The surface that the binder covers on this target, a group-specific protein from Bacillaceae, is mostly the side of a helix, together with the stretch of chain leading into it. Nonpolar side chains lie there among histidines, glutamines and charged residues.

The target sequence is: MRFYLASSFRNVEAVRMLATSLKKLGYTQTYDWTQHQRASEVHELKAIGELEKQAVERADLFILLLPAGKGSHVELGLALAHHKPILIYSPPGTVVDPSTFYYLNGVTHRESELNDLPTIIDEWVRST

The binder is a nanobody, whose starting sequence is: EVQLVESGGGLVQAGGSLRLSCVASGITYPTFVLAWYRQPPGNERDWVATIDDGITVYADSVKGRFTVSRDNAKNTLYLQMNSLEPEDTATYYCWDLRYRIWGQGTLVTVSS

This is the structural model for those sequences.
């Protein structure tokens, strides 16, 4: 089962921790964008954009870790268009600025401590 | 200090092939995002291909003709260019995302 994690660059630690835990459960990450600095120049964006797009398209599961940025919401749109199972995660007590797209069919919401999320995802996968 | 040096450019007839090399020095762990760009005469640099962790992606204009690869033991990025066309005439640069550095470029000229 292949997964893609989307979030903001400020959330890199949480993304890495979750990716490590999911890999231990036997999941495969399609692309690890946390390996490089945030791209901002046009030539950087061109180099990385196709990698990220194909990684979302190859994924069996799309997981959005809030708080997230505009790039991750574009990726959410790609996942929706490709009918991927989507999980949106928020930490406890986080005020979420909602989007209408969070409430479309195929989008699941979870709030938990980060350490519990790998188990929650594994249960979610078995129920879908 | 990290440096990238391209080589392998030259004059080739349309339909021909060339293999470009980009040697990285001063890098201890060369498993970074590496890319090829090209700058046609009088134009801006344009993206050609990227390799990261064995995953390769290509601009539409070069798909099926160009192949990017790397040899981590030699800290070398390669671009195999087949079925070359006059529009492929450009200075080719390699680029590293982590260090945000360019090589000096290697000129490829494709004659009709």
């Amino acid at each position: 089962m292949r997964f893609y994690l989307a979030s903001s660059f400020r959330n890199v630690e949480a993304v890495r921790m979750l990716a490590t835990s999911l890999k231990k459960l036997g999941y495969t990450q399609t692309y690890d964008w946390t390996q490089h600095q945030r791209a901002s120049e046009v030539h950087e964006l061109k180099a990385i954009g196709e990698l990220e797009k194909q990684a979302v398209e190859r994924a069996d599961l799309f997981i959005l870790l809030l708080p997230a940025g505009k790039g991750s919401h574009v990726e959410l749109g790609l996942a929706l268009a490709h009918h991927k199972p989507i999980l949106i995660y928020s930490p406890p007590g986080t005020v979420v600025d909602p989007s209408t797209f969070y409430y479309l069919n195929g989008v699941t919401h979870r709030e938990s401590e980060l350490n519990d999320l790998p188990t929650i995802i594994d249960e979610w996968v078995r129920s879908t | 200090e990290v440096q990238l040096v391209e080589s392998g450019g030259g004059l080739v007839q349309a339909g021909g092939s060339l293999r470009l090399s980009c040697v990285a020095s001063g890098i201890t762990y060369p498993t970074f995002v590496l890319a090829w760009y090209r700058q046609p005469p009088g134009n801006e640099r344009d993206w050609v291909a990227t390799i990261d962790d064995g995953i390769t992606v290509y601009a539409d204009s070069v798909k099926g003709r160009f192949t990017v690869s790397r040899d981590n033991a030699k800290n070398t990025l390669y671009l195999q260019m087949n079925s070359l066309e006059p529009e492929d005439t450009a200075t080719y640069y390699c680029w590293d995302l982590r260090y945000r550095i360019w090589g000096q470029g290697t000129l490829v000229t494709v004659s009709s």

Residues are numbered sequentially along each chain, not by an antibody scheme. All structures and all effects on binding described here are computed predictions, and none has been measured in a laboratory.

In the starting design, the nanobody's CDR2 lies against target Y31, A47, E50, L51 and Q54, while CDR3 reaches from target H36 to I48. In CDR1, V33 touches target H36. The framework also takes part, with Y37 and W102 against target H43 and W47 across target K46, A47 and E50. This design is the first running best.

The first step makes two changes to the binder, I55->V in CDR2 and R100->D in CDR3. I55 rests on target L51, while R100 forms a salt bridge with target E44 and hydrogen bonds to Q37 and the backbone of R38. The variant is expected to be a weaker binder and is set aside. It cannot be placed reliably on the target, so its contacts are unknown. A carboxylate facing E44 would plausibly be repelled, but the two changes cannot be separated here.

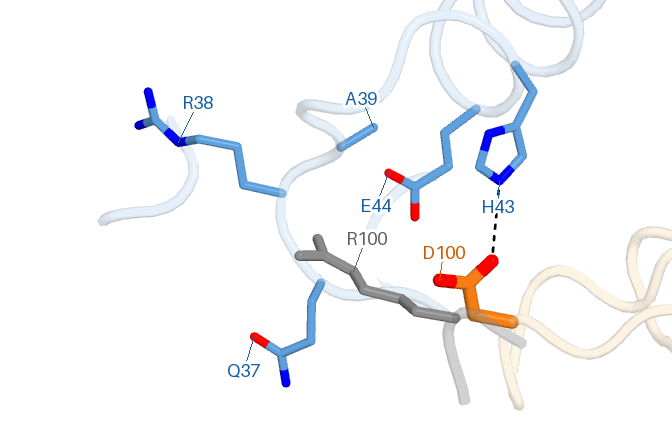
R100->D near target Q37, R38 and E44, with the old side chain in gray, the new one in orange and target residues in blue. Here and below, any dashes link polar atoms that lie close in one sampled model; the text follows the consensus of the predictions, so the two can differ.

The second step applies R100->E alone to the starting design, replacing the arginine that engages target Q37, R38 and E44. The calculation disfavors it, and again no dependable binding position emerges. Glutamate has more reach than aspartate but the same charge, so it probably turns an attraction to E44 into a repulsion.

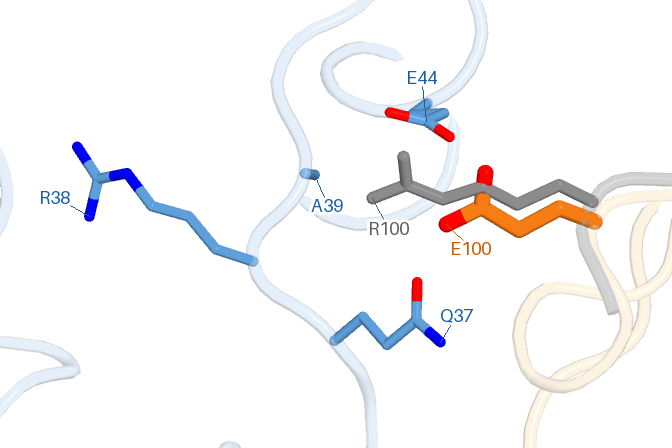
R100->E beside target Q37, R38, A39 and E44.

The third step is G54->V, at a CDR2 glycine with no consistent contact with the target. The modelled interface improves greatly, and the variant becomes the running best. V54 lies against target T28 and T30. Elsewhere, binder V33 gains target L51, binder I55 gains target A55, and the backbone of binder T56 hydrogen bonds to target R58, while binder W47 loses target K46 and binder D52 loses target Y31. Valine likely supplies a nonpolar surface for the threonine methyl groups, and it may also steady a loop that glycine leaves flexible.

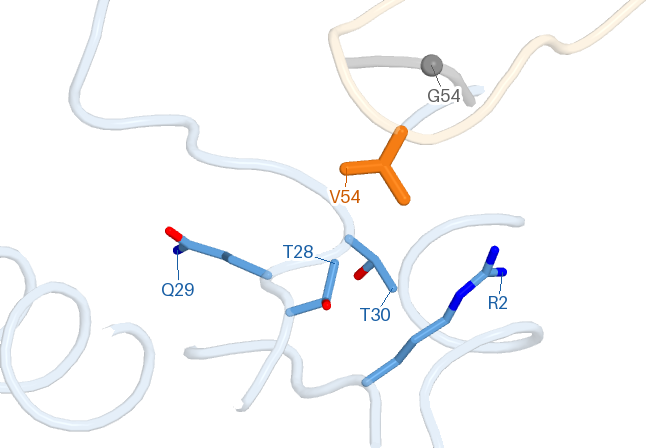
G54->V with target R2, T28, Q29 and T30.

The fourth step, with V54 in place, is R100->F. The arginine lies along target E44 and pairs with its charge, besides hydrogen bonding to Q37 and the R38 backbone. The result is expected to be a much weaker binder and is dropped. Its placement is too uncertain to yield contacts, but a phenyl ring has neither charge nor hydrogen bond donors, which suggests that bulk alone cannot stand in for arginine.

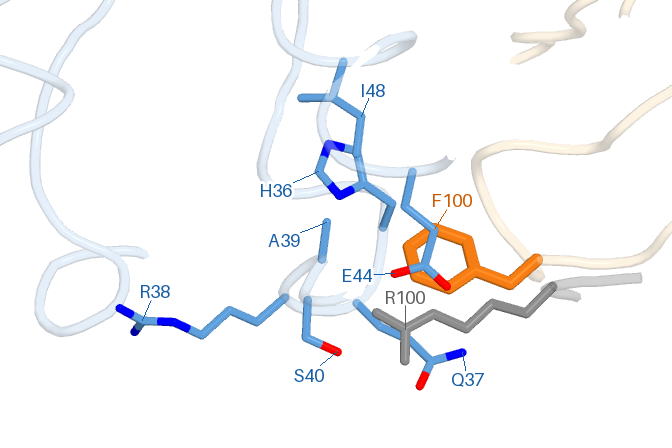
R100->F among target H36, Q37, R38, E44 and I48.

The fifth step combines T50->V in CDR2 with R100->K. T50 hydrogen bonds to the backbone of target A47 and touches L51, and R100 engages target Q37, R38 and E44 as before. The pair is favored by the calculation, and both changes join V54 in the running best. V50 gives up the hydrogen bond but stays against L51. K100 loses Q37 while keeping the E44 salt bridge and, in this model, the bond to the R38 backbone. Valine may suit the nonpolar helix face better than threonine, and lysine preserves the positive charge, although neither change can be credited alone.

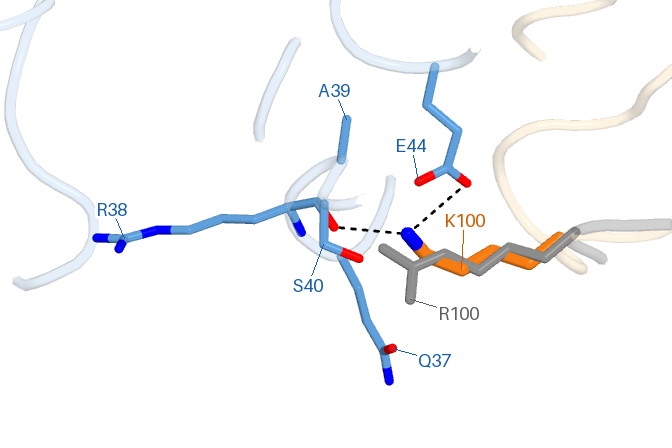
R100->K next to target Q37, R38, S40 and E44.

The sixth step is T56->A, at a CDR2 residue that meets target R58 through a backbone hydrogen bond. The variant is expected to be a stronger binder, so A56 is carried forward. The backbone bond persists, and binder D52 gains contact with target L51. The threonine side chain appears unnecessary, and trimming it may let the loop settle, though the contacts explain the gain only in part.

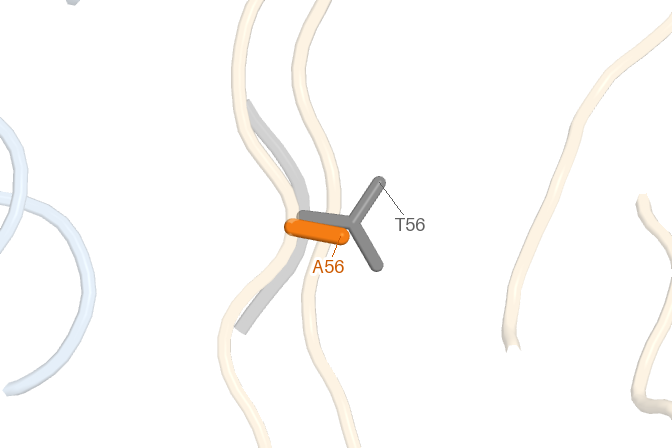
T56->A, with no target residue near enough to be drawn.

The seventh step, V57->A, shortens a CDR2 side chain that sits among target E50, L51 and Q54. The modelled interface is about as good as before, and the running best keeps its valine. A57 retains E50 and Q54 but no longer reaches L51. Target R58 loses its bond to the backbone of binder A56 and touches binder I55 instead. A smaller residue seems to be tolerated here, without advantage.

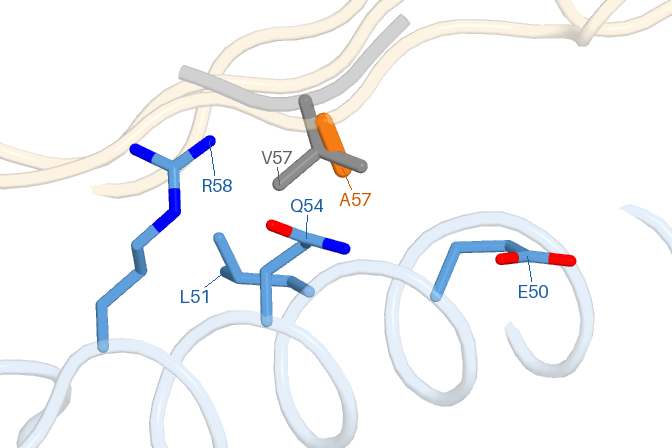
V57->A facing target E50, L51, Q54 and R58.

The eighth step is D52->T in CDR2, where the aspartate lies against target Y31 and L51. The modelled interface deteriorates, and D52 stays. Threonine touches the same residues, and binder Y37 gains a hydrogen bond to target H43, but binder F32 in CDR1 comes away from target Y31, D32 and H36. The cost may therefore be indirect, with the branched side chain disturbing the neighboring loop.

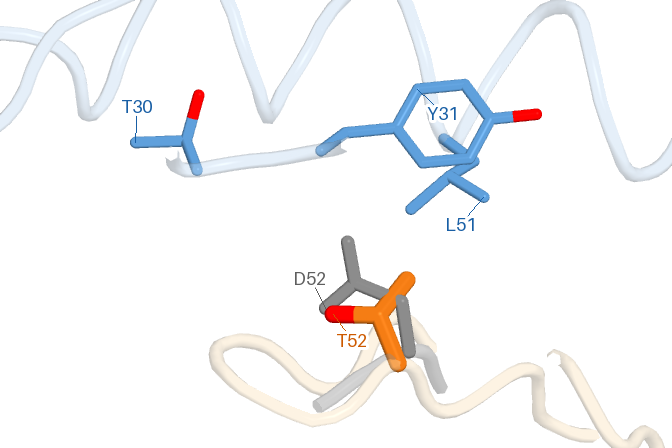
D52->T with target T30, Y31 and L51.

The ninth step makes T31->G and F32->H in CDR1. Binder T31 has no persistent target contact, whereas F32 spreads over target Y31, D32, Q35 and H36. The calculation disfavors the pair, and neither is kept. G31 only grazes Q35, and H32 holds no stable contact. Gains elsewhere, including a salt bridge from binder D46 to target K46, do not compensate. Loss of the phenyl ring's packing is a likely cause, though glycine may also loosen the loop.

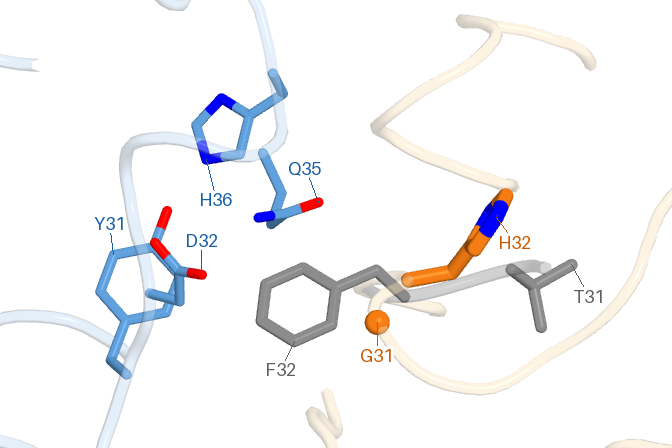
T31->G and F32->H beside target Y31, D32, Q35 and H36.

The tenth step, V57->I, adds one carbon to the valine that touches target E50, L51 and Q54. This design is expected to be a far weaker binder and is discarded. Isoleucine keeps those partners, but binder F32 loses target D32, binder W47 loses target A47, and binder V54 loses target T28. Such scattered losses suggest that the extra bulk shifts the whole nanobody on the helix.

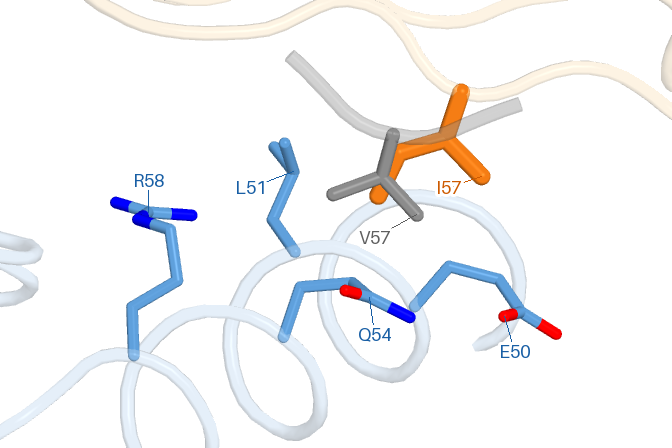
V57->I against target E50, L51, Q54 and R58.

The eleventh step pairs F32->N with V57->F. Binder F32 covers target Y31, D32, Q35 and H36, and V57 meets target E50, L51 and Q54. The combination is strongly disfavored by the calculation, leaving the running best unchanged. No trustworthy arrangement of the complex is found. Asparagine offers little nonpolar surface and phenylalanine probably crowds position 57, but their shares of the loss are unknown.

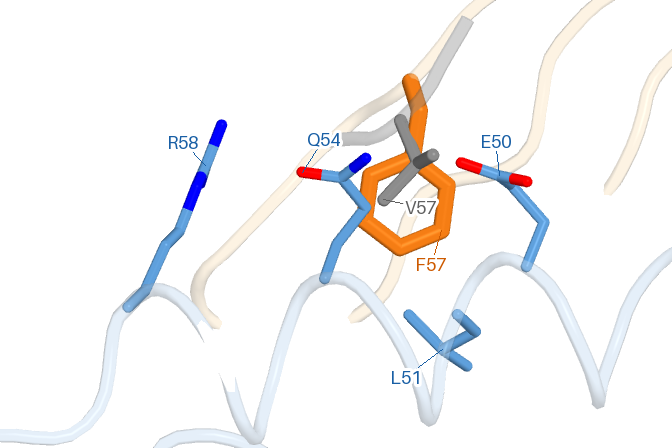
V57->F with target E50, L51, Q54 and R58.

The twelfth step makes D52->Y and K100->Q. In the running best, D52 touches target Y31 and L51, and K100 forms its salt bridge with target E44. The modelled interface deteriorates, and both changes are dropped. Y52 keeps the aspartate's partners and adds a hydrogen bond to the backbone of target D32, but Q100 only brushes E44. Binder F32 loses target Y31 and D32, and binder V50 loses target L51. The missing charge could be responsible, as could the displacement of F32, which accompanies both replacements of D52.

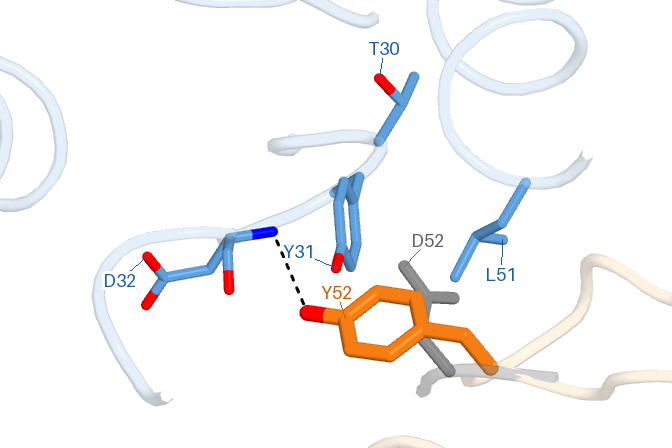
D52->Y near target T30, Y31, D32 and L51.

The thirteenth step is W95->T in CDR3. The tryptophan hydrogen bonds to target H43 and lies against both H43 and E44. The variant is expected to be a much weaker binder and is not retained. T95 makes no lasting contact with the target, and binder F32 loses target Y31, D32 and H36, although framework Y37 and D46 gain polar contacts. Threonine is probably too short to fill the space that the indole ring occupies.

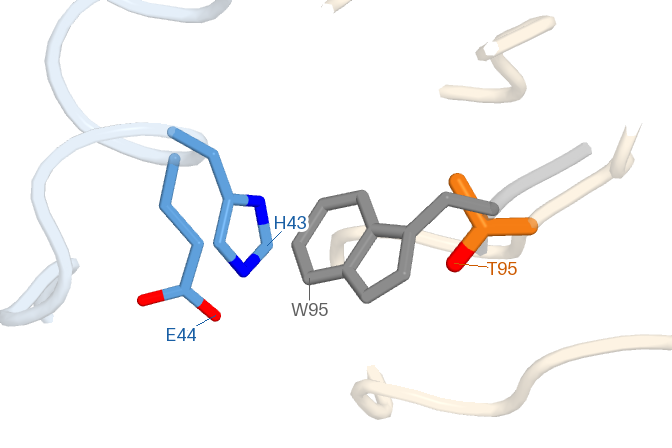
W95->T beside target H43 and E44.

The fourteenth step, R98->P, replaces a CDR3 arginine that hydrogen bonds to target Q35 and leans on H36. The calculation disfavors the change, so R98 remains. Proline makes only marginal contact with H36, while binder V50 loses target A47 and binder D52 loses target L51. The likely reasons are that proline cannot donate a hydrogen bond and that its ring constrains the loop backbone.

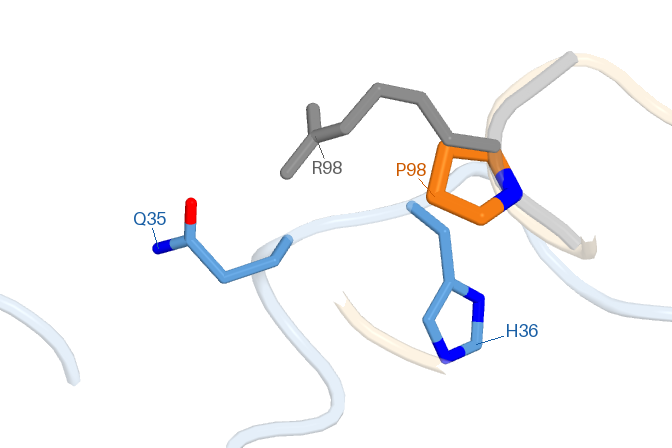
R98->P with target Q35 and H36.

The fifteenth step is V57->L, again at the valine among target E50, L51 and Q54. The modelled interface deteriorates sharply, and the valine stays. Leucine preserves the local contacts, yet binder F32, W47 and V54 lose the same partners as they do with isoleucine. That two differently branched side chains behave alike, while alanine is tolerated, points to a limit on size.

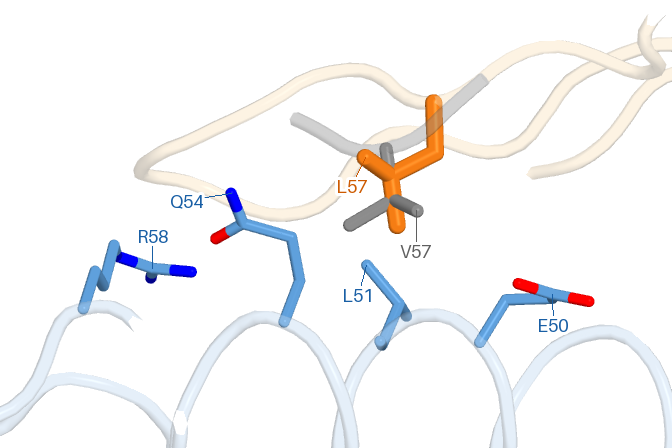
V57->L among target E50, L51, Q54 and R58.

The sixteenth step combines V50->T, a return to the starting residue, with I55->M. V50 touches target A47 and L51, and I55 lies over target L51, Q54 and A55. The pair is heavily disfavored by the calculation and is set aside. T50 recovers the hydrogen bond to the A47 backbone but leaves L51, and M55 adds target R58 to the isoleucine's partners. Meanwhile, binder V54 loses target T28 and T30, and the backbone bond from binder A56 to R58 disappears. CDR2 seems to be pushed out of position, perhaps by the longer methionine, though neither change is tested alone.

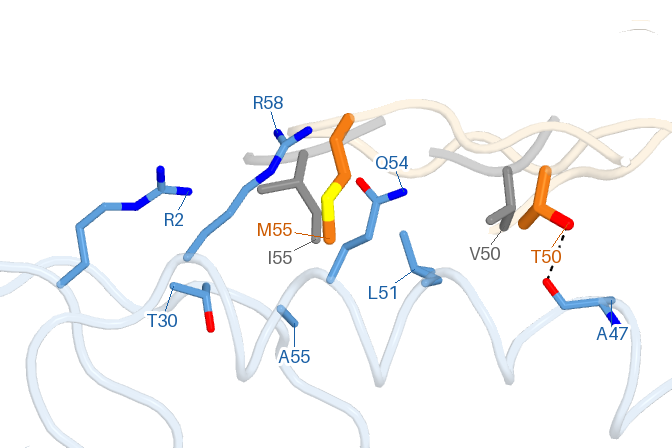
V50->T and I55->M with target T30, A47, L51, Q54, A55 and R58.

The best design overall is the one reached in the sixth step, which carries T50->V, G54->V, T56->A and R100->K. It is expected to be a far stronger binder than the starting design, and its interface is predicted with confidence.

Its sequence is: EVQLVESGGGLVQAGGSLRLSCVASGITYPTFVLAWYRQPPGNERDWVAVIDDVIAVYADSVKGRFTVSRDNAKNTLYLQMNSLEPEDTATYYCWDLRYKIWGQGTLVTVSS

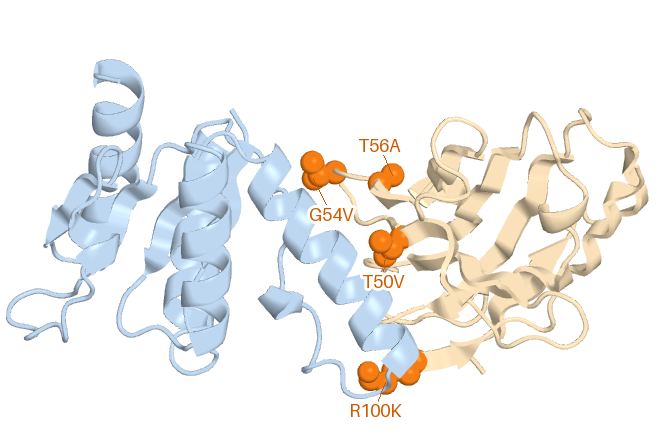
The whole final complex, with the target in pale blue, the binder in pale orange and the side chains that differ from the start as orange spheres.

On this target, the predictions favor compact nonpolar side chains in CDR2. Valine at binder position 54, against target T28 and T30, gives the clearest single gain. Binder V50, I55 and V57 gather around target L51, and alanine suffices at position 56, where the backbone makes the bond to target R58. Position 57 accepts valine or alanine, while every larger residue tried there is strongly disfavored. Aspartate is preferred at position 52, where replacements coincide with lost CDR1 contacts.

Beyond CDR2, the predictions favor a tryptophan at binder position 95 against target H43 and E44, an arginine at 98 reaching target Q35 and H36, and a positive charge at 100 opposite target E44. Phenylalanine at 32 also appears useful, although it is only ever changed alongside another residue, and the framework contacts of Y37, W47 and W102 remain untested. The calculations argue against acidic or uncharged residues at 100, proline at 98, a small side chain at 95, and added bulk in CDR2 that keeps its local contacts at the expense of those elsewhere in the interface.